# Editing a nanobody against a ribonuclease regulator domain

The target is the regulator of ribonuclease activity B domain-containing protein from Xanthomonadaceae.

Target sequence: MNSLEDIRALFADLREQTDWNVDGPLTWGYYFTDTSRERLKPLADHLAANGYRFVELYATEDNKRYFLHMERIERLRPETLFNRNQQMEALAAEFGVETFDGIDVEGPPG

Starting nanobody, numbered sequentially along the chain: QVQLVESGGGLVQVGGSLRLSCVVSGSLFNVLPVGWYRQAPGKRREMVADIWVGGSTEYAGSVKGRFTISRDNAKKTSYLQMNNVKPEDTGVYYCRLGSRLSYWGQGTQVTVSS

Folding the sequences together gives this model.
Amino acid sequence: MNSLEDIRALFADLREQTDWNVDGPLTWGYYFTDTSRERLKPLADHLAANGYRFVELYATEDNKRYFLHMERIERLRPETLFNRNQQMEALAAEFGVETFDGIDVEGPPG
Amino acid sequence: QVQLVESGGGLVQVGGSLRLSCVVSGSLFNVLPVGWYRQAPGKRREMVADIWVGGSTEYAGSVKGRFTISRDNAKKTSYLQMNNVKPEDTGVYYCRLGSRLSYWGQGTQVTVSS
């Protein structure tokens, strides 16, 4: 899980390196990993029911692990993303999912 | 500005070992996944290994069991340990920071000789 300092640095870098309105809606991605597709699917369903979009659930090439990619278009600040990551880590634990592996970000929708 | 600098490439005998390093400037290293890709002459760039912030790894089938990716967040460095190298491993190895938002290094040449 990233520190608030790391997340503040992310926002600073986004402002420097993109022409995005970083204070507005961006497409935030969240990645979870487990050896069991069956454990990931209920987490995906829960997130989908709570406003997240399912992007992909895929196996690693050796079929030993699965990655769940969920996303949501929203406005976040460093502090709210920090809290969101803590919530995602706790949610993974609640569903018995092995790892919340981190985030990704894309620019504003459309 | 984000810069990625690969090092550790060179000539290695078939069956030998080599360790590549990628040093990343800036704190984005601590937030984004890191990957290694390679490109042989006349071929497209292909994924070799990825490591995520949470520690999960992914490997191409052609290198599974022979290569190991790691990351050291304090040093902002990723390593690719290449063991039991084969002629097919010859190519330019590139470090990648990120997934959708991503940054690339300039590459380091690995040449496997028999």

All structures and outcomes here are computed predictions, not measurements.

## Design 1: L28E/S56F/L101G

Q: In the starting binder, our first reference, Leu28 rests on target Leu10 and Asp13, Ser56 hydrogen-bonds to target Thr33 and Asp101, and Leu101 grazes the surface. What does L28E/S56F/L101G do?

A: Predicted affinity is far lower, and the edits are dropped. No reliable binding pose emerges, so the contacts cannot tell us which edit is responsible.

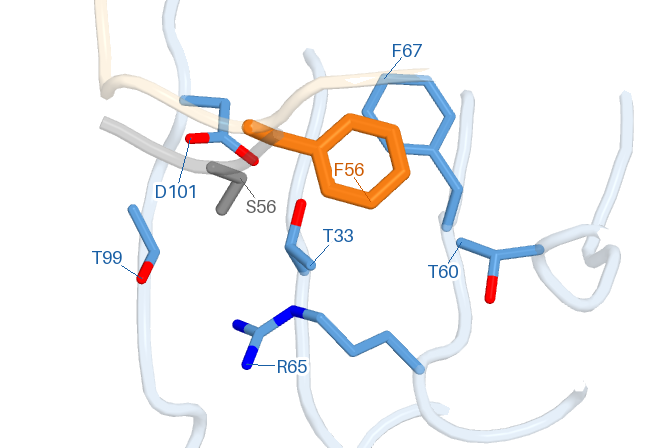
S56F near target Thr33, Phe67 and Asp101, with the old side chain gray, the new one orange and target residues blue. Dashes in these pictures mark polar contacts in a single prediction; the text goes by what most predictions agree on, which may be fewer bonds.

## Design 2: L32F

Q: Binder Leu32, in CDR1, only brushes target Ile103. How does the larger ring of L32F fare?

A: It is favored by the calculation and becomes the reference. Phe32 reaches target Leu10, probably covering hydrophobic surface that leucine left open.

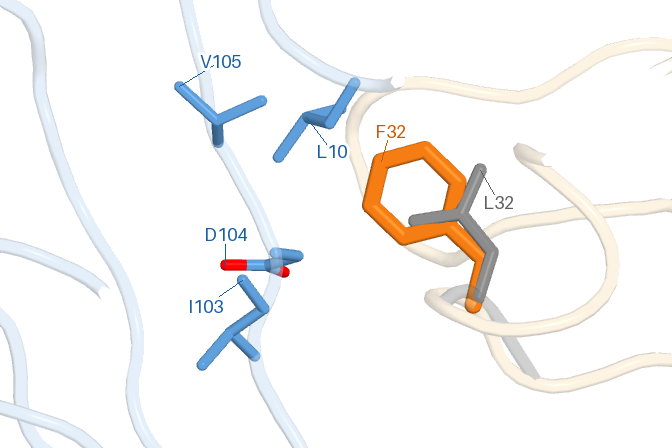
L32F beside target Leu10, Ile103 and Val105.

## Design 3: G54S/R100N/L101G

Q: Binder Gly54 bonds through its backbone to target Asp101, Arg100 forms salt bridges with target Glu71, Asp104 and Glu106, and Leu101 lies against target Trp20 and Val105. What follows from G54S/R100N/L101G?

A: The calculation strongly disfavors it and finds no dependable pose. Removing a positive charge from that acidic cluster is a plausible cause, though either other edit could contribute.

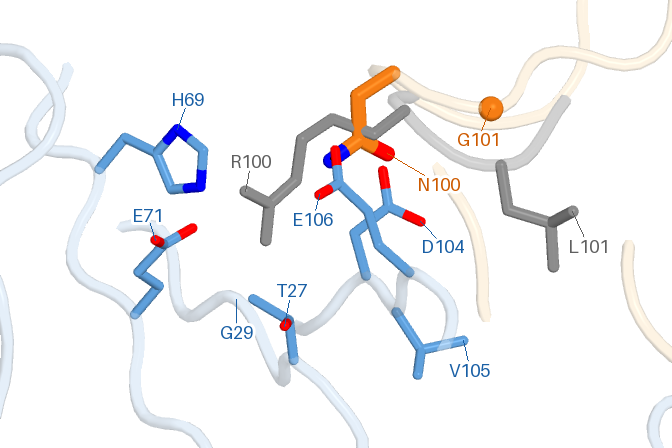
R100N and L101G near target Glu71, Asp104, Val105 and Glu106.

## Design 4: S56D

Q: In this reference, the binder's CDR2 residue Ser56 hydrogen-bonds to both Arg65 and Asp101 of the target. What happens with S56D?

A: Predicted affinity is much lower. The new aspartate forms a salt bridge with target Arg65 but also presses against target Asp101. Repulsion between the carboxylates likely outweighs the gain.

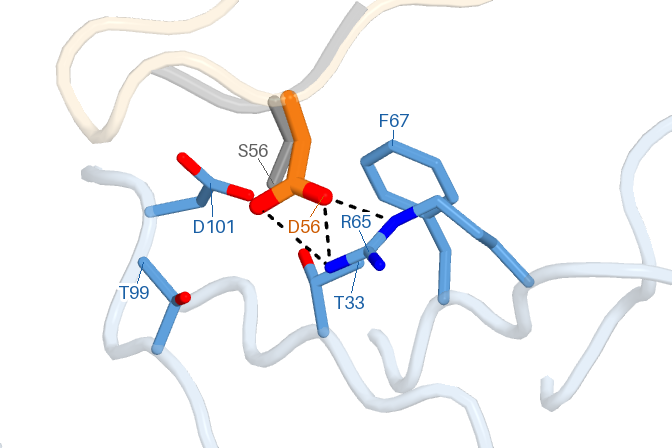
S56D among target Thr33, Arg65 and Asp101.

## Design 5: N30M/V53S/Y103R

Q: Binder Asn30 hydrogen-bonds to target Asp6, Val53 pairs backbones with target Asp101, and Tyr103 skims target Gln17. Where does N30M/V53S/Y103R lead?

A: It is heavily disfavored by the calculation. Met30 loses the bond to target Asp6, Ser53 replaces the backbone pairing with a side-chain bond, and Arg103 remains marginal. Either lost interaction could matter.

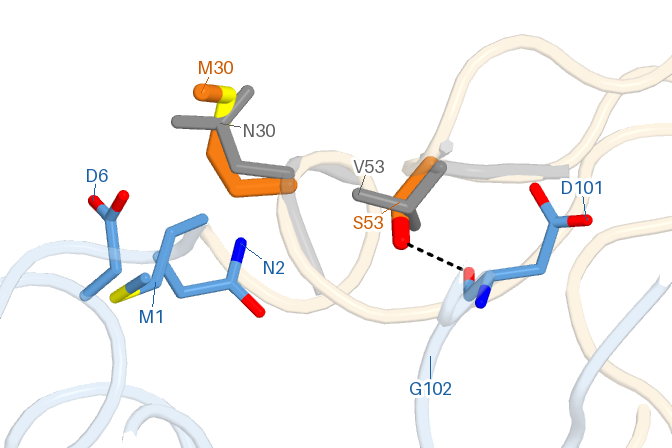
N30M and V53S near target Met1, Asp6 and Asp101.

## Design 6: E58D

Q: Binder Glu58 leans on target Thr60 and Phe67. Does shortening it with E58D matter?

A: Predicted affinity is about the same, so the reference stands. Asp58 gives up target Phe67 and hydrogen-bonds to the backbone of target Glu61, apparently an even trade.

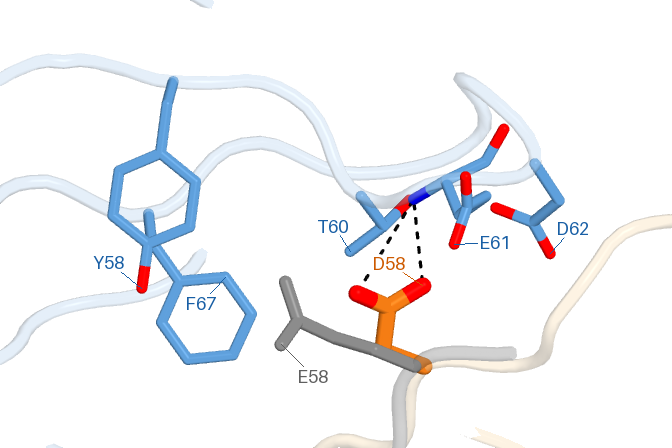
E58D beside target Thr60, Glu61 and Phe67.

## Design 7: V53S/E58I/Y103N

Q: V53S/E58I/Y103N changes the binder's backbone partner for target Asp101, the glutamate on target Thr60 and Phe67, and the tyrosine near target Gln17. What is the result?

A: Predicted affinity is far lower. Ser53 again loses the backbone pairing, Ile58 keeps only target Thr60, and Asn103 makes no lasting contact. The recurrence casts suspicion on V53S, but it is never tested alone.

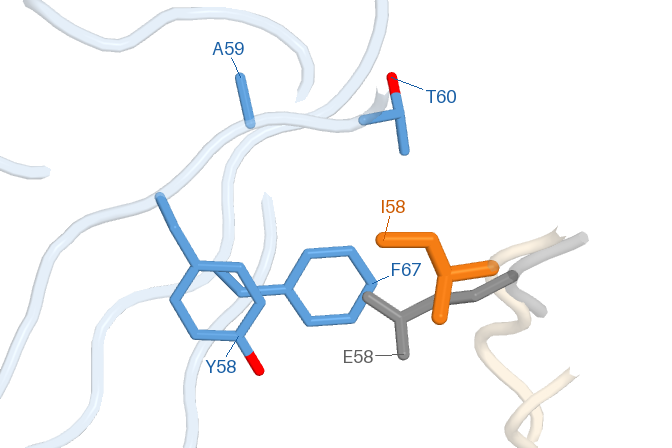
E58I near target Thr60 and Phe67.

## Design 8: S56D/T57H/E58L

Q: Binder Ser56 bonds to target Asp101, Thr57 grazes target Thr60, and Glu58 contacts target Thr60 and Phe67. How does S56D/T57H/E58L compare?

A: The calculation disfavors it by a wide margin. His57 and Leu58 keep similar contacts, while Asp56 again crowds target Asp101, whose backbone pairing with binder Val53 and Gly54 disappears. Judging by Design 4, S56D could account for the decline.

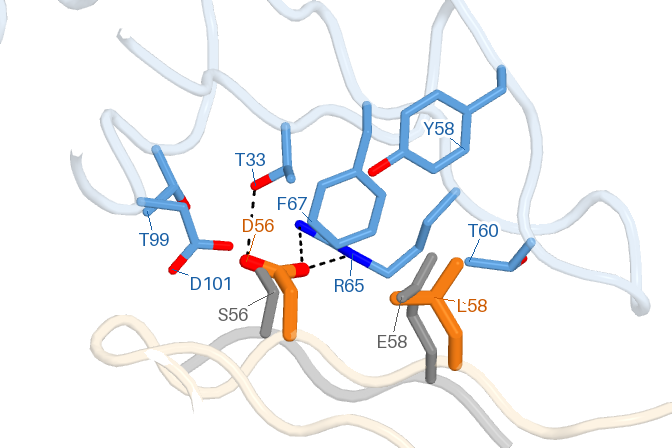
S56D and E58L near target Thr60, Arg65, Phe67 and Asp101.

## Design 9: L28M/W52F/E58D

Q: Binder Leu28 sits on target Leu10 and Asp13, Trp52 on target Tyr31, Phe67 and Asp101, and Glu58 on target Thr60 and Phe67. What does L28M/W52F/E58D bring?

A: Predicted affinity is higher, and all three edits enter the reference. Met28 lies along the target helix at Asp13, Leu14 and Gln17. Phe52 keeps the tryptophan's partners, and Asp58 bonds to the backbone of target Glu61. E58D was neutral alone, which hints at the other edits without separating them.

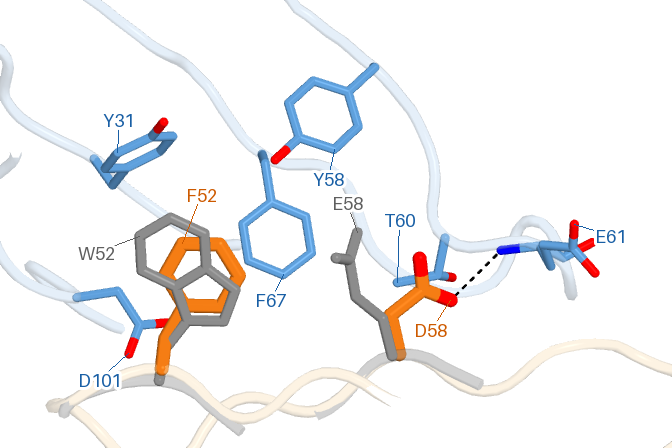
W52F and E58D near target Tyr31, Glu61 and Phe67.

## Design 10: V31I/D58S/L101D

Q: Binder Val31 touches target Asp6, Leu10 and Ile103, Asp58 bonds to target Glu61, and Leu101 meets target Trp20 while pairing backbones with target Val105. What about V31I/D58S/L101D?

A: It is strongly disfavored by the calculation. Ile31 retains the valine's contacts, but Ser58 loses the hydrogen bond. Binder Asp101 abandons both of the leucine's partners and sits by target Glu106, where like charges may repel.

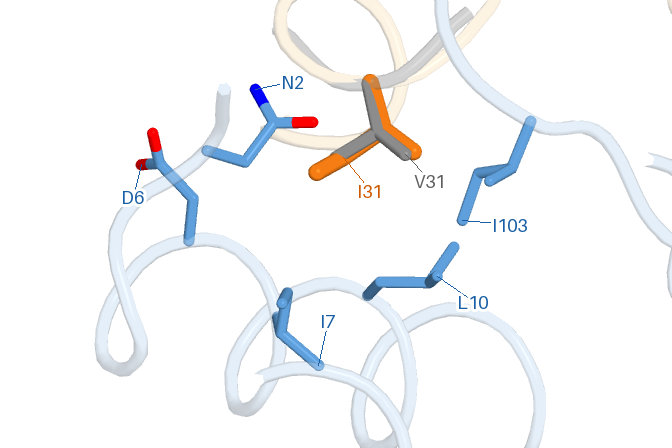
V31I near target Asn2, Asp6, Leu10 and Ile103.

## Design 11: S99R

Q: Binder Ser99, in CDR3, hydrogen-bonds to target Tyr31 and Asp104. What changes with S99R?

A: Predicted affinity is essentially unchanged, and the edit is not kept. Arg99 trades those bonds for packing against target Tyr31, while binder Arg100 loses its salt bridge to target Asp104. Added contacts, including binder Leu101 with target Thr18, may compensate.

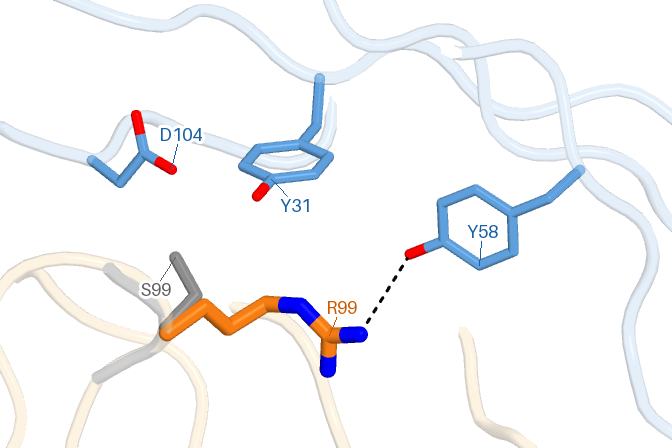
S99R beside target Tyr31, Tyr58 and Asp104.

## Design 12: F32G/V53L/S99R

Q: Binder Phe32 covers target Leu10 and Val105, Val53 pairs with the backbone of target Asp101, and Ser99 bonds to target Tyr31 and Asp104. How does F32G/V53L/S99R turn out?

A: Predicted affinity is much lower, even though Arg99 gains a salt bridge to target Glu56. Gly32 leaves the hydrophobic patch bare, and Leu53 loses the backbone pairing. Since S99R was neutral alone, these losses are the likelier causes.

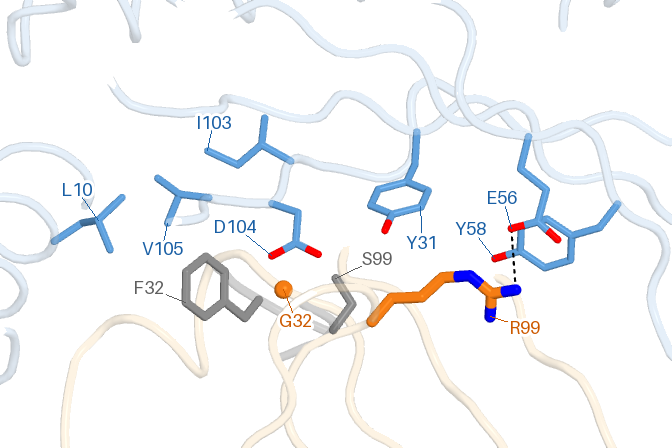
S99R and F32G near target Leu10, Tyr31, Glu56 and Val105.

## Design 13: S27V

Q: Binder Ser27 rests on target Ala9, and its backbone bonds to target Asp13. What is the effect of S27V?

A: The calculation sharply disfavors it. Val27 touches target Asp13 without the hydrogen bond, and binder Asn30 lets go of target Asp6. A branched, nonpolar side chain may shift CDR1 along the helix.

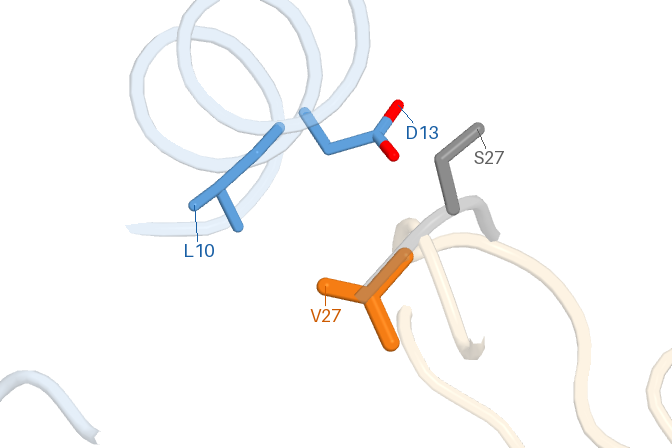
S27V near target Leu10 and Asp13, with the old binder laid onto the new pose.

## Design 14: S56D/S99R/L101A

Q: Binder Ser56 bonds to target Asp101, Ser99 to target Tyr31 and Asp104, and Leu101 contacts target Trp20 and Val105. What comes of S56D/S99R/L101A?

A: Predicted affinity is far lower. Asp56 reaches target Arg65 but sits near the negative charges of target Glu98 and Asp101, echoing Design 4. Arg99 settles on target Tyr31 and Tyr58, while Ala101 loses the leucine's contacts, possibly adding to the cost.

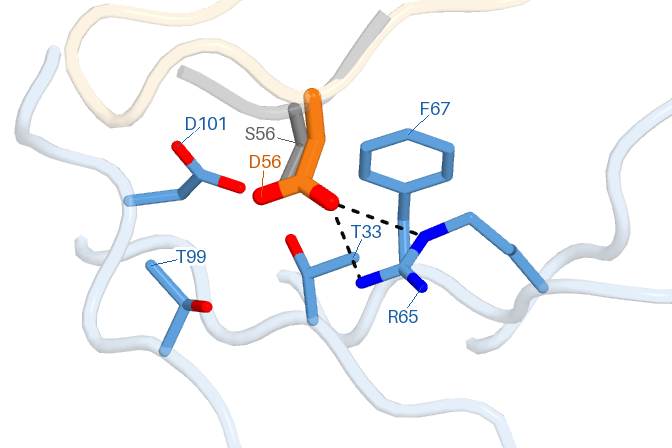
S56D among target Thr33, Arg65, Phe67 and Asp101.

## Design 15: F32W

Q: Binder Phe32 spans target Leu10 and Val105. How does the bigger ring of F32W do?

A: It is disfavored by the calculation. Trp32 keeps target Leu10 but loses Val105, and binder Ser99 no longer bonds to target Tyr31. Phenylalanine seems to match this space better than either leucine or tryptophan.

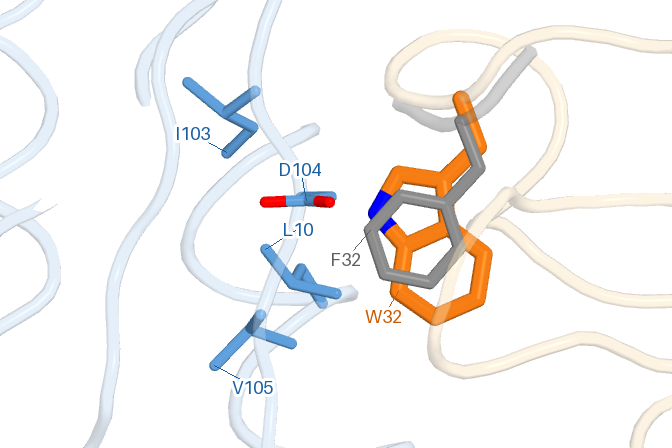
F32W beside target Leu10, Ile103 and Val105.

## Design 16: M28G/S56T

Q: Binder Met28 lies against target Asp13, Leu14 and Gln17, while Ser56 touches target Thr33 and Phe67 and bonds to target Asp101. What does M28G/S56T do?

A: Predicted affinity is higher, making this the reference. Thr56 hydrogen-bonds to both Thr33 and Asp101 of the target. Gly28 has no stable contact, but binder Gln1 and Val2 now meet target Asp13. Threonine's hydroxyl and added methyl may suit its site, or glycine may let the N-terminus approach; neither edit is tested alone.

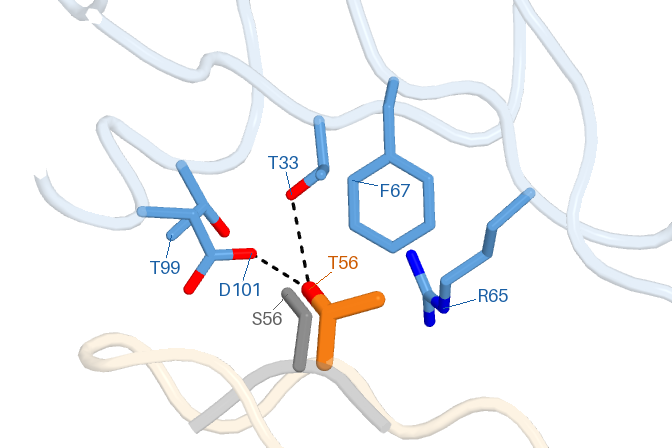
S56T among target Thr33, Phe67 and Asp101.

## Design 17: S99N/Y103A

Q: Binder Ser99 bonds to target Tyr31 and Asp104, and Tyr103 now rests on target Gln17. How does S99N/Y103A fare?

A: The calculation strongly disfavors it. Asn99 still bonds to both partners, but binder Arg100 loses its salt bridge to target Asp104, and Ala103 cannot reach target Gln17. That bridge also vanished in the neutral Design 11, so the missing tyrosine may matter more.

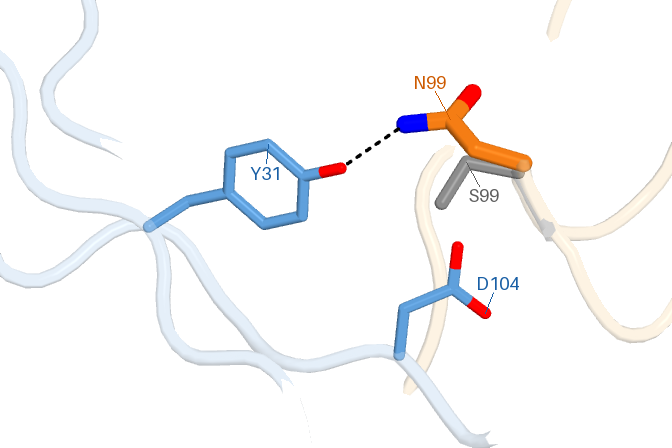
S99N beside target Tyr31 and Asp104.

## What this target wants

Design 16 is the best overall. It carries L28G/L32F/W52F/S56T/E58D relative to the start, with far higher predicted affinity and a confidently modelled interface.

Final nanobody: QVQLVESGGGLVQVGGSLRLSCVVSGSGFNVFPVGWYRQAPGKRREMVADIFVGGTTDYAGSVKGRFTISRDNAKKTSYLQMNNVKPEDTGVYYCRLGSRLSYWGQGTQVTVSS

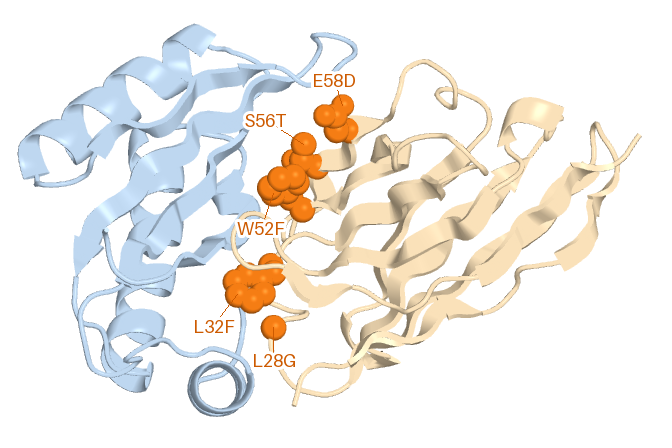
The final complex, with the target pale blue, the binder pale orange and side chains that differ from the start as orange spheres.

In CDR1, the predictions favor phenylalanine at binder position 32, covering target Leu10, Ile103 and Val105. Ser27 and Asn30 supply hydrogen bonds along the target helix, while position 28 can do without a side chain.

In CDR2, they favor keeping the backbone of Val53, Gly54 and Gly55 bonded to target Asp101. An aromatic ring at binder position 52 meets target Tyr31 and Phe67, and a small, neutral hydroxyl side chain suits position 56. Position 58 accepts either acidic residue.

In CDR3, the favored designs keep Arg100 against target Glu71, Asp104 and Glu106, Leu101 against target Trp20 and Val105, and Tyr103 on target Gln17, though these were only changed alongside other edits. Position 99 tolerates serine or arginine.

The predictions argue most directly against aspartate at binder position 56, valine at 27 and tryptophan at 32. Combinations that break the backbone pairing at 53 or put an acid at 101 are also disfavored. On this acidic surface, a new salt bridge is worth checking for like charges next door.